# Side-chain swaps in a minibinder against a Bacteroidales oxidase-domain protein

The target is a pyridoxamine 5'-phosphate oxidase N-terminal domain-containing protein from Bacteroidales, and the sequence here may cover just one domain. Its site combines a helix and adjoining loop, rich in acidic and hydrophobic residues, with neighbouring strands and a basic patch.

Target sequence: MIRKGGTLLDACEVITVASVDGKGYPRPVPVVKLAAEGCGQIWFATGAGSRKTAQFRANPKAGVSFFAGQDSVVLTGFIEEVPDPARRAFWQDWMLEHFPLGADDPEYCLLKFTAQCGTFWIGGEFVTYDL

Starting minibinder, 94 residues: DEAKKQALIKLAKEFLKEGKGISPTIRRAVQATIKRAEAGKLTAQLTYNNFKRALKYAGRVHADDKKLTAIAEKYLKKAMKVMGIEKDDNDDPV

The two are predicted to dock like this:
């Protein structure tokens, strides 16, 4: 089931990432997936001054969800900021529309989600795993 | 739309003239935003997002300079007015 979840994620360009706000509410937002290792580690770019970045700095607990058709995956885990030089390696030129100075843009922040638990609804099967 | 984008470009150019003490990195970010918007590579929303981001960054970098932070805040309010926004708590979609 976990491998099928990774295959589903590979087919998803946009995923939902949830941060926890100062009042404890989940804040789910769409982000463009830059890379993934199975469904266990997921990388995406955002603004260093963004609300989600501030919320993850205060509380690294995060949720991720993605789907295609009737198949879906929900992950819980934590967010870390990726430091240089690794951050620069994830730069993609399409991101220039968001970060006009490229990989050197001080607002270019790379976040890594690490999954700790996952719920998979794939092929009519519904299973939860610790990851 | 194009009308909003042209208004934002005008504001960004005015900011560069008024904010002469702003760090070179912020100046380059705003100049790059203007260039890409003029080249048709940005929507009005993306132009606003990039300008807002640069202005908020200016507020952080120049936090101890009340004159520069006031200029950055003034232009953010003007940009929000162009977009029809009274309060902007929104994240960048990226």
């Amino acid at each position: 089931m976990i491998r099928k979840g990774g295959t589903l994620l590979d087919a998803c360009e946009v995923i939902t990432v949830a941060s926890v706000d100062g009042k404890g509410y989940p804040r789910p937002v769409p982000v463009v997936k830059l890379a993934a290792e199975g469904c266990g580690q997921i990388w995406f770019a955002t603004g260093a001054g963004s609300r989600k970045t501030a919320q993850f700095r205060a509380n690294p607990k995060a949720g991720v969800s993605f789907f295609a058709g009737q198949d879906s995956v929900v992950l819980t885990g934590f967010i870390e900021e990726v430091p240089d030089p690794a951050r620069r390696a994830f730069w993609q030129d399409w991101m220039l529309e968001h970060f006009p100075l490229g990989a050197d843009d001080p607002e270019y922040c790379l976040l890594k989600f690490t999954a700790q638990c996952g719920t998979f609804w794939i092929g009519g099967e519904f299973v939860t795993y610790d990851l | 739309d194009e009308a909003k984008k042209q208004a934002l470009i005008k504001l960004a150019k005015e900011f560069l003239k008024e904010g002469k003490g702003i760090s070179p990195t912020i100046r380059r970010a705003v100049q790059a935003t203007i260039k890409r918007a003029e080249a048709g590579k940005l929507t009005a929303q993306l132009t606003y997002n990039n300008f807002k981001r640069a202005l908020k960054y200016a507020g952080r970098v120049h936090a101890d300079d009340k004159k520069l932070t006031a200029i950055a805040e003034k232009y953010l309010k003007k940009a929000m007015k162009v977009m029809g926004i009274e309060k902007d708590d929104n994240d960048d979609p990226v």

The binder's second and third helices lie against the target stretch from Leu96 to Glu107, while its acidic tail reaches target Arg27, Arg51 and Lys52. All structures and binding effects here are computed, and none has been tested experimentally. Each trial is compared with the working design, meaning the best variant so far.

## Trial 1: R53K

Binder Arg53, in helix 3, hydrogen-bonds to the backbone of target His98 and rests against Glu107. What R53K produces is essentially unaltered predicted binding, so the working design keeps arginine.

Lysine makes the same contacts, although binder Asp89 stops packing against target Arg51. Another long, positive hydrogen-bond donor seems an adequate substitute beside the glutamate.

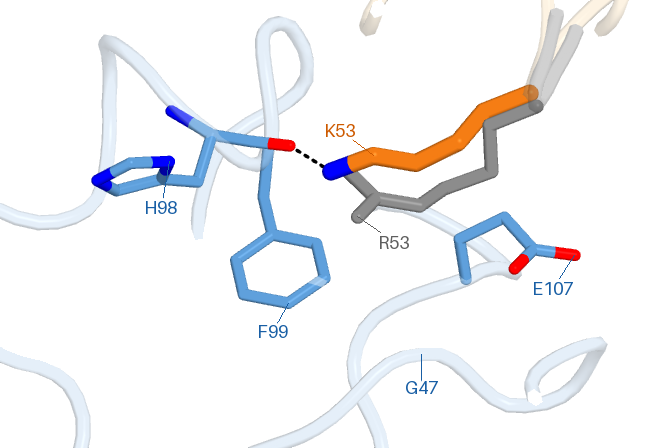
R53K beside target His98, Phe99 and Glu107, with the old side chain gray, the new one orange and target residues blue. Throughout, dashed lines are the polar contacts of just the one model drawn; the text counts only contacts that most of the models share.

## Trial 2: R53L

The same arginine, touching target His98 and Glu107, now becomes leucine. Should the binder carry R53L, its affinity is expected to fall, so the swap is dropped.

The variant cannot be placed reliably on the target. Since lysine is tolerated, the likely problem is leucine's lack of reach, charge or a side-chain donor.

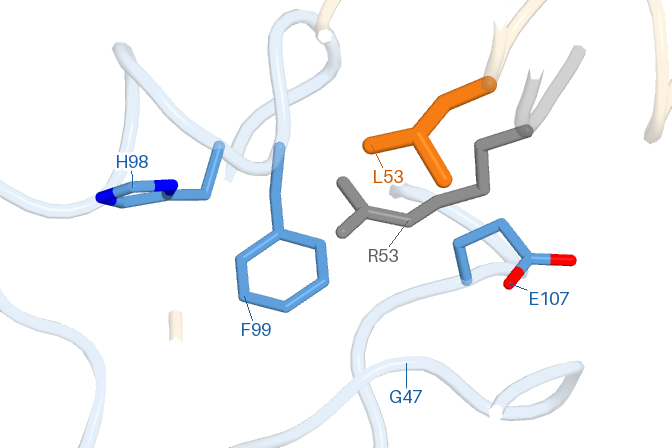
R53L with target His98, Phe99 and Glu107.

## Trial 3: A29M

Binder Ala29, in helix 2, touches target Leu101. Once A29M is made, the modelled interaction is greatly strengthened, and this becomes the working design.

Methionine reaches both Leu101 and Pro106 on the target. Binder Arg28 also gains contact with target Leu101, and binder Arg53 with target Phe99, while the tail's Asp89 loses its packing against target Arg51. The longer nonpolar chain probably covers hydrophobic surface that alanine leaves open.

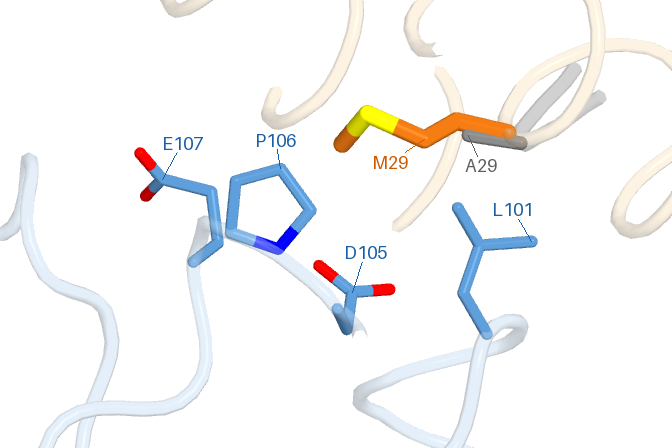
A29M with target Leu101, Asp105, Pro106 and Glu107.

## Trial 4: K56G

Binder Lys56, in helix 3, has no consistent contact with the target. What K56G produces is tighter predicted binding, and the swap is carried forward.

Glycine has no steady partner either. The new contacts appear in the tail, where Asp89 forms a salt bridge with target Arg27, Asp91 leans on that same arginine, and Asn90 hydrogen-bonds to the backbone of target Gly49. Local contacts don't explain the gain, and glycine usually destabilizes helices, so I wouldn't generalize from it.

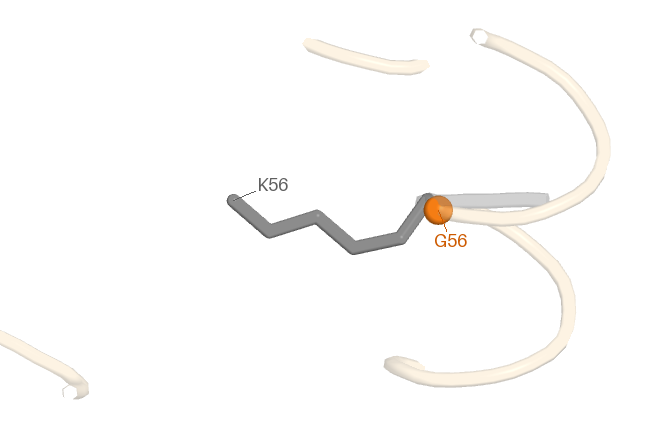
K56G, with no target residue near enough to draw.

## Trial 5: V94M

In the working design, the terminal Val94 nestles against target Val32, Trp94, His98 and Phe99. Should the binder carry V94M, its predicted affinity will hold about steady, so valine stays.

Methionine keeps the aromatic neighbours, trades target Val32 for Ala45 and Met95, and makes a backbone hydrogen bond to target Lys52. Meanwhile, binder Asp89 loses its bridge to target Arg27, and binder Asn90 its bonds to target Gly49 and Arg51. The gains and losses may cancel.

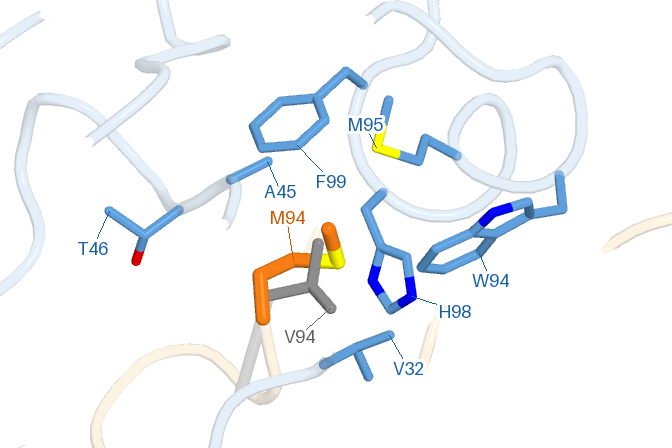
V94M among target Val32, Ala45, Trp94, Met95, His98 and Phe99.

## Trial 6: N50Y

Binder Asn50, in helix 3, hydrogen-bonds to the backbone of target Glu97 and sits against His98. Once N50Y is made, the computed interaction is severely undermined, and the working design keeps asparagine.

No dependable bound arrangement emerges. A plausible reading is that the bulky ring cannot fit where a small amide approaches the target backbone.

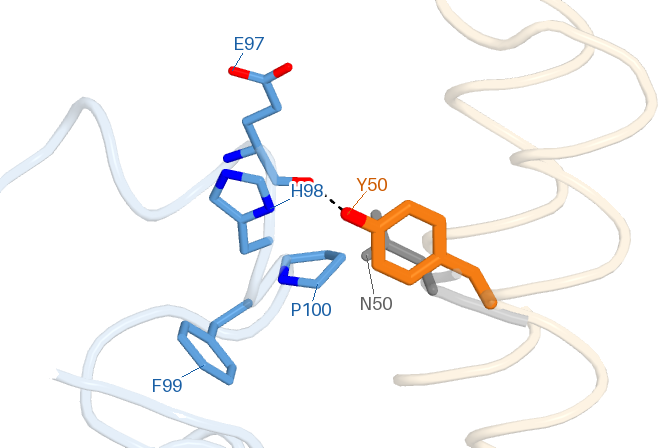
N50Y with target Glu97, His98, Phe99 and Pro100.

## Trial 7: A32E

Binder Ala32, in helix 2, touches target Pro100. What A32E produces is much the same predicted binding, and the swap is not kept.

Glutamate lies against target Leu101 instead and forms no salt bridge. It appears to exchange one modest contact for another, with no partner for its charge.

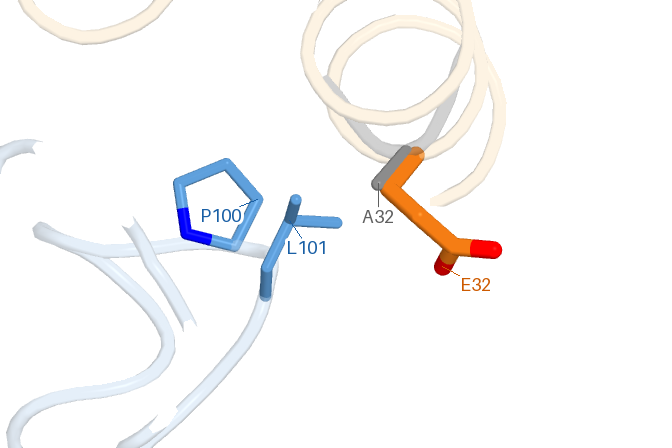
A32E with target Pro100 and Leu101.

## Trial 8: N90D

In the binder's tail, Asn90 hydrogen-bonds to the backbone of target Gly49, and its own backbone pairs with that of target Arg51. Should the binder carry N90D, its affinity is expected to stay roughly level. Asparagine remains.

Aspartate only grazes target Gly49, Ser50 and Arg51. Either the original bonds contribute little, or extra negative charge near the basic patch makes up for them.

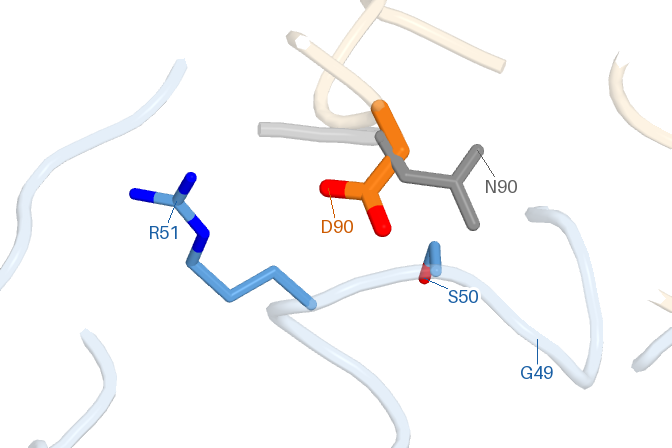
N90D with target Gly49, Ser50 and Arg51.

## Trial 9: T25S

Binder Thr25, in helix 2, rests on target Pro106. Once T25S is made, the modelled interaction is weakened, so threonine is retained.

Serine loses the proline contact and merely brushes target Leu101, although binder Met29 picks up target Glu107. The side chains differ by one methyl group, which probably supplies useful packing against the proline ring.

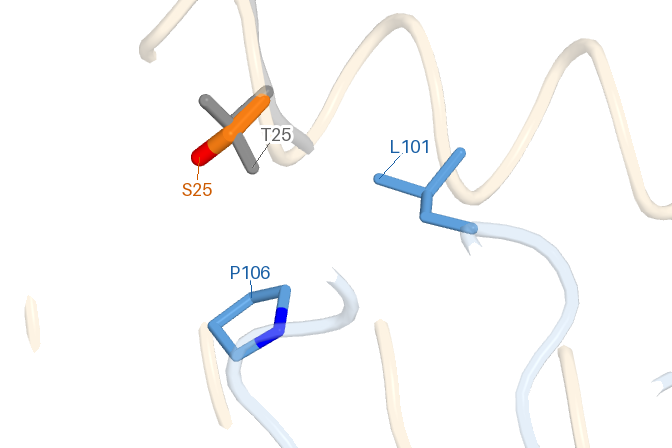
T25S with target Leu101 and Pro106.

## Trial 10: P93E

Binder Pro93, in the tail, lies against Pro30 on a target strand. What P93E produces is no real change in predicted binding, and proline stays.

Glutamate makes only glancing contact with target His98. Binder Asp91 gains a hydrogen bond to the backbone of target Arg51 as binder Asn90 loses its own, suggesting that the tail can adjust at little cost.

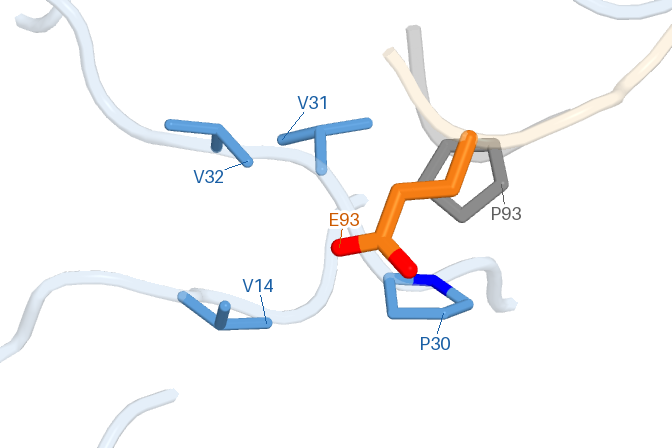
P93E with target Pro30, Val31 and Val32.

## Trial 11: N50L

This swap puts a similarly sized nonpolar residue in place of binder Asn50, which bonds to the backbone of target Glu97 and touches His98. Should the binder carry N50L, its predicted affinity will fall, so the working design is unchanged.

Leucine fits against target Glu97, His98 and Pro100, but cannot make the hydrogen bond. In the tail, Asp91 gains a bond to the backbone of target Arg51, while Asp89 loses its bridge to target Arg27 and Asn90 its bonds to target Gly49 and Arg51. Packing seems a poor substitute for the amide's bond, though the tail changes may contribute.

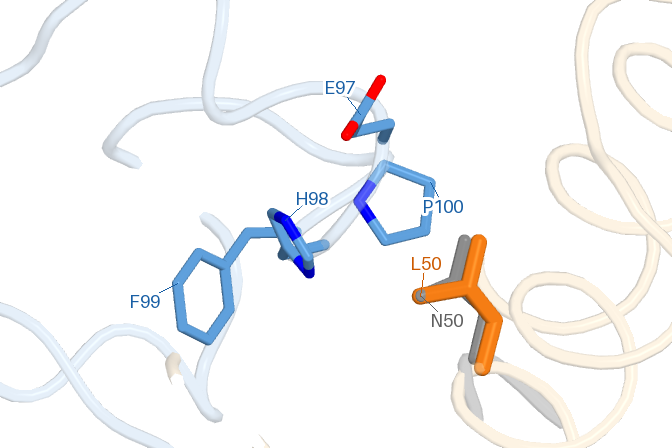
N50L with target Glu97, His98, Phe99 and Pro100.

## Trial 12: N50R

Here a long, charged donor replaces binder Asn50 beside target Glu97 and His98. Once N50R is made, the predicted interaction is sharply undermined, and the swap is discarded.

The binder's placement becomes too uncertain to read contacts from. Arginine and tyrosine both fare worse than leucine, which suggests that excess size adds to the cost of losing asparagine's bonding geometry.

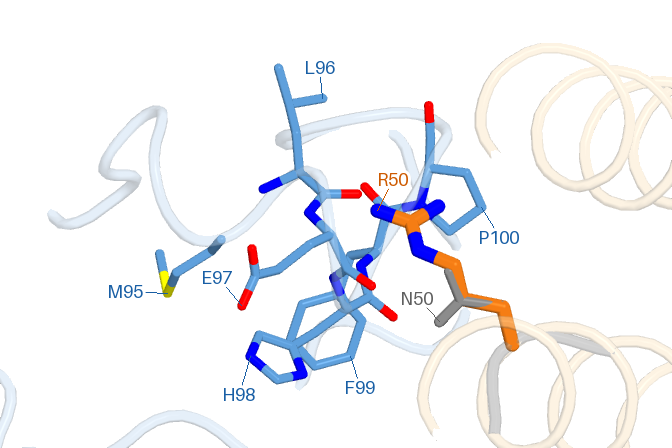
N50R laid onto the working design's pose, with target residues Met95 through Pro100.

## Trial 13: D92G

Binder Asp92, in the tail, hydrogen-bonds through its backbone to target Lys52. What D92G produces is tighter modelled binding, and the swap joins the working design.

Glycine keeps that bond, and binder Pro93 comes away from target Pro30. No added contact explains the improvement. Glycine may let the tail bend more comfortably, or reduce repulsion among its aspartates.

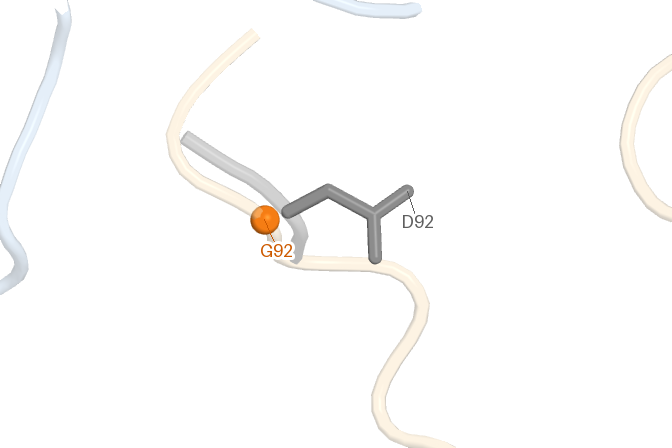
D92G, with no target residue close enough to be shown.

## Trial 14: V94Y

Binder Val94 still sits against target Val32, Trp94, His98 and Phe99. Should the binder carry V94Y, its affinity is predicted to drop, so valine is kept.

Tyrosine loses target Phe99 while holding the other contacts. Because the larger methionine is tolerated, the trouble is probably the rigid ring or its hydroxyl more than size alone.

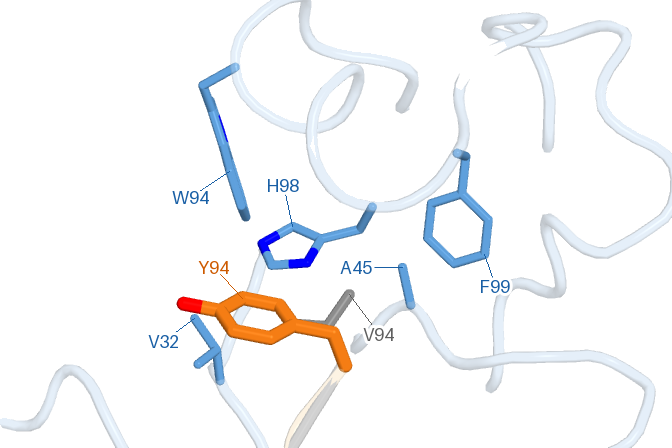
V94Y among target Val32, Ala45, Trp94, His98 and Phe99.

## Trial 15: L42F

Binder Leu42, in the loop between helices 2 and 3, leans on target Glu97. Once L42F is made, the computed interaction is badly weakened, and leucine stays.

Phenylalanine touches the same glutamate, so the contacts don't account for such a large loss. The ring might disturb how the binder's own helices sit together.

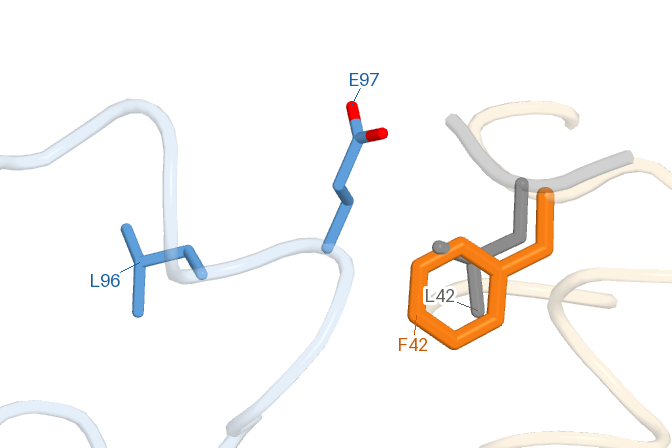
L42F with target Leu96 and Glu97.

## Trial 16: R28M

Binder Arg28, in helix 2, lies along target Leu101. What R28M produces is practically unaltered predicted binding, and the swap is not adopted.

Methionine meets the same leucine. That suggests arginine contributes through its hydrocarbon stem, with its charge mattering little.

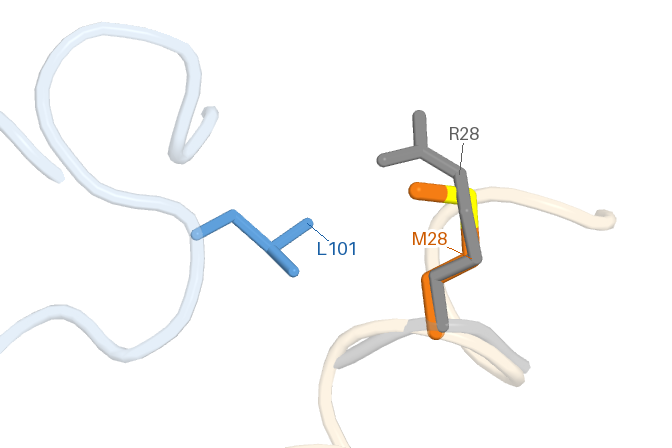
R28M with target Leu101.

## The resulting design

The best design overall carries A29M, K56G and D92G, and is predicted to bind far better than the start, with a confidently modelled interface.

Final sequence: DEAKKQALIKLAKEFLKEGKGISPTIRRMVQATIKRAEAGKLTAQLTYNNFKRALGYAGRVHADDKKLTAIAEKYLKKAMKVMGIEKDDNDGPV

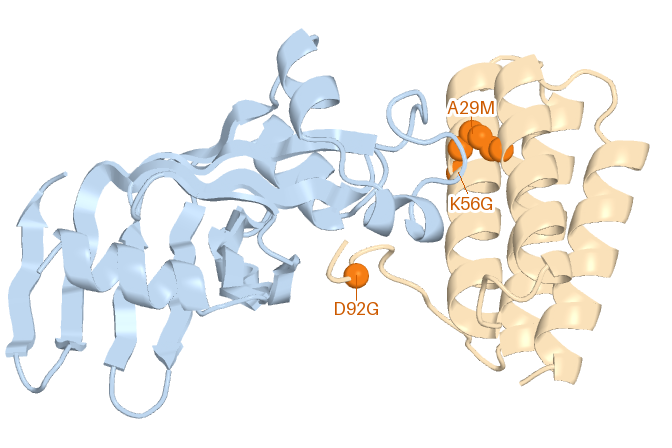
The whole final complex, with the target pale blue, the binder pale orange and side chains that differ from the start as orange spheres.

## What this target wants from a binder

On helix 2, the predictions favor nonpolar cover for target Leu101 and Pro106: methionine over alanine at binder position 29, and threonine over serine at 25. Position 28 accepts arginine or methionine, and position 32 alanine or glutamate.

On helix 3, they favor well-placed donors for the target backbone, with binder Asn50 meeting target Glu97, and arginine or lysine at 53 meeting target His98. Binder Tyr57 against target Pro106 and binder Arg60 bridging to target Glu107 also persist, though neither is varied. Glycine is preferred to lysine at binder position 56, for unclear reasons.

In the tail, the favored arrangement has Asp89 and Asp91 facing the target's basic patch of Arg27, Arg51 and Lys52. Glycine follows at binder position 92, with valine or methionine at 94 against the target's aromatic cluster.

The predictions argue most strongly against bulky residues at binder position 50 and phenylalanine at 42. They also disfavor leucine in place of the donors at 50 or 53, and tyrosine at 94.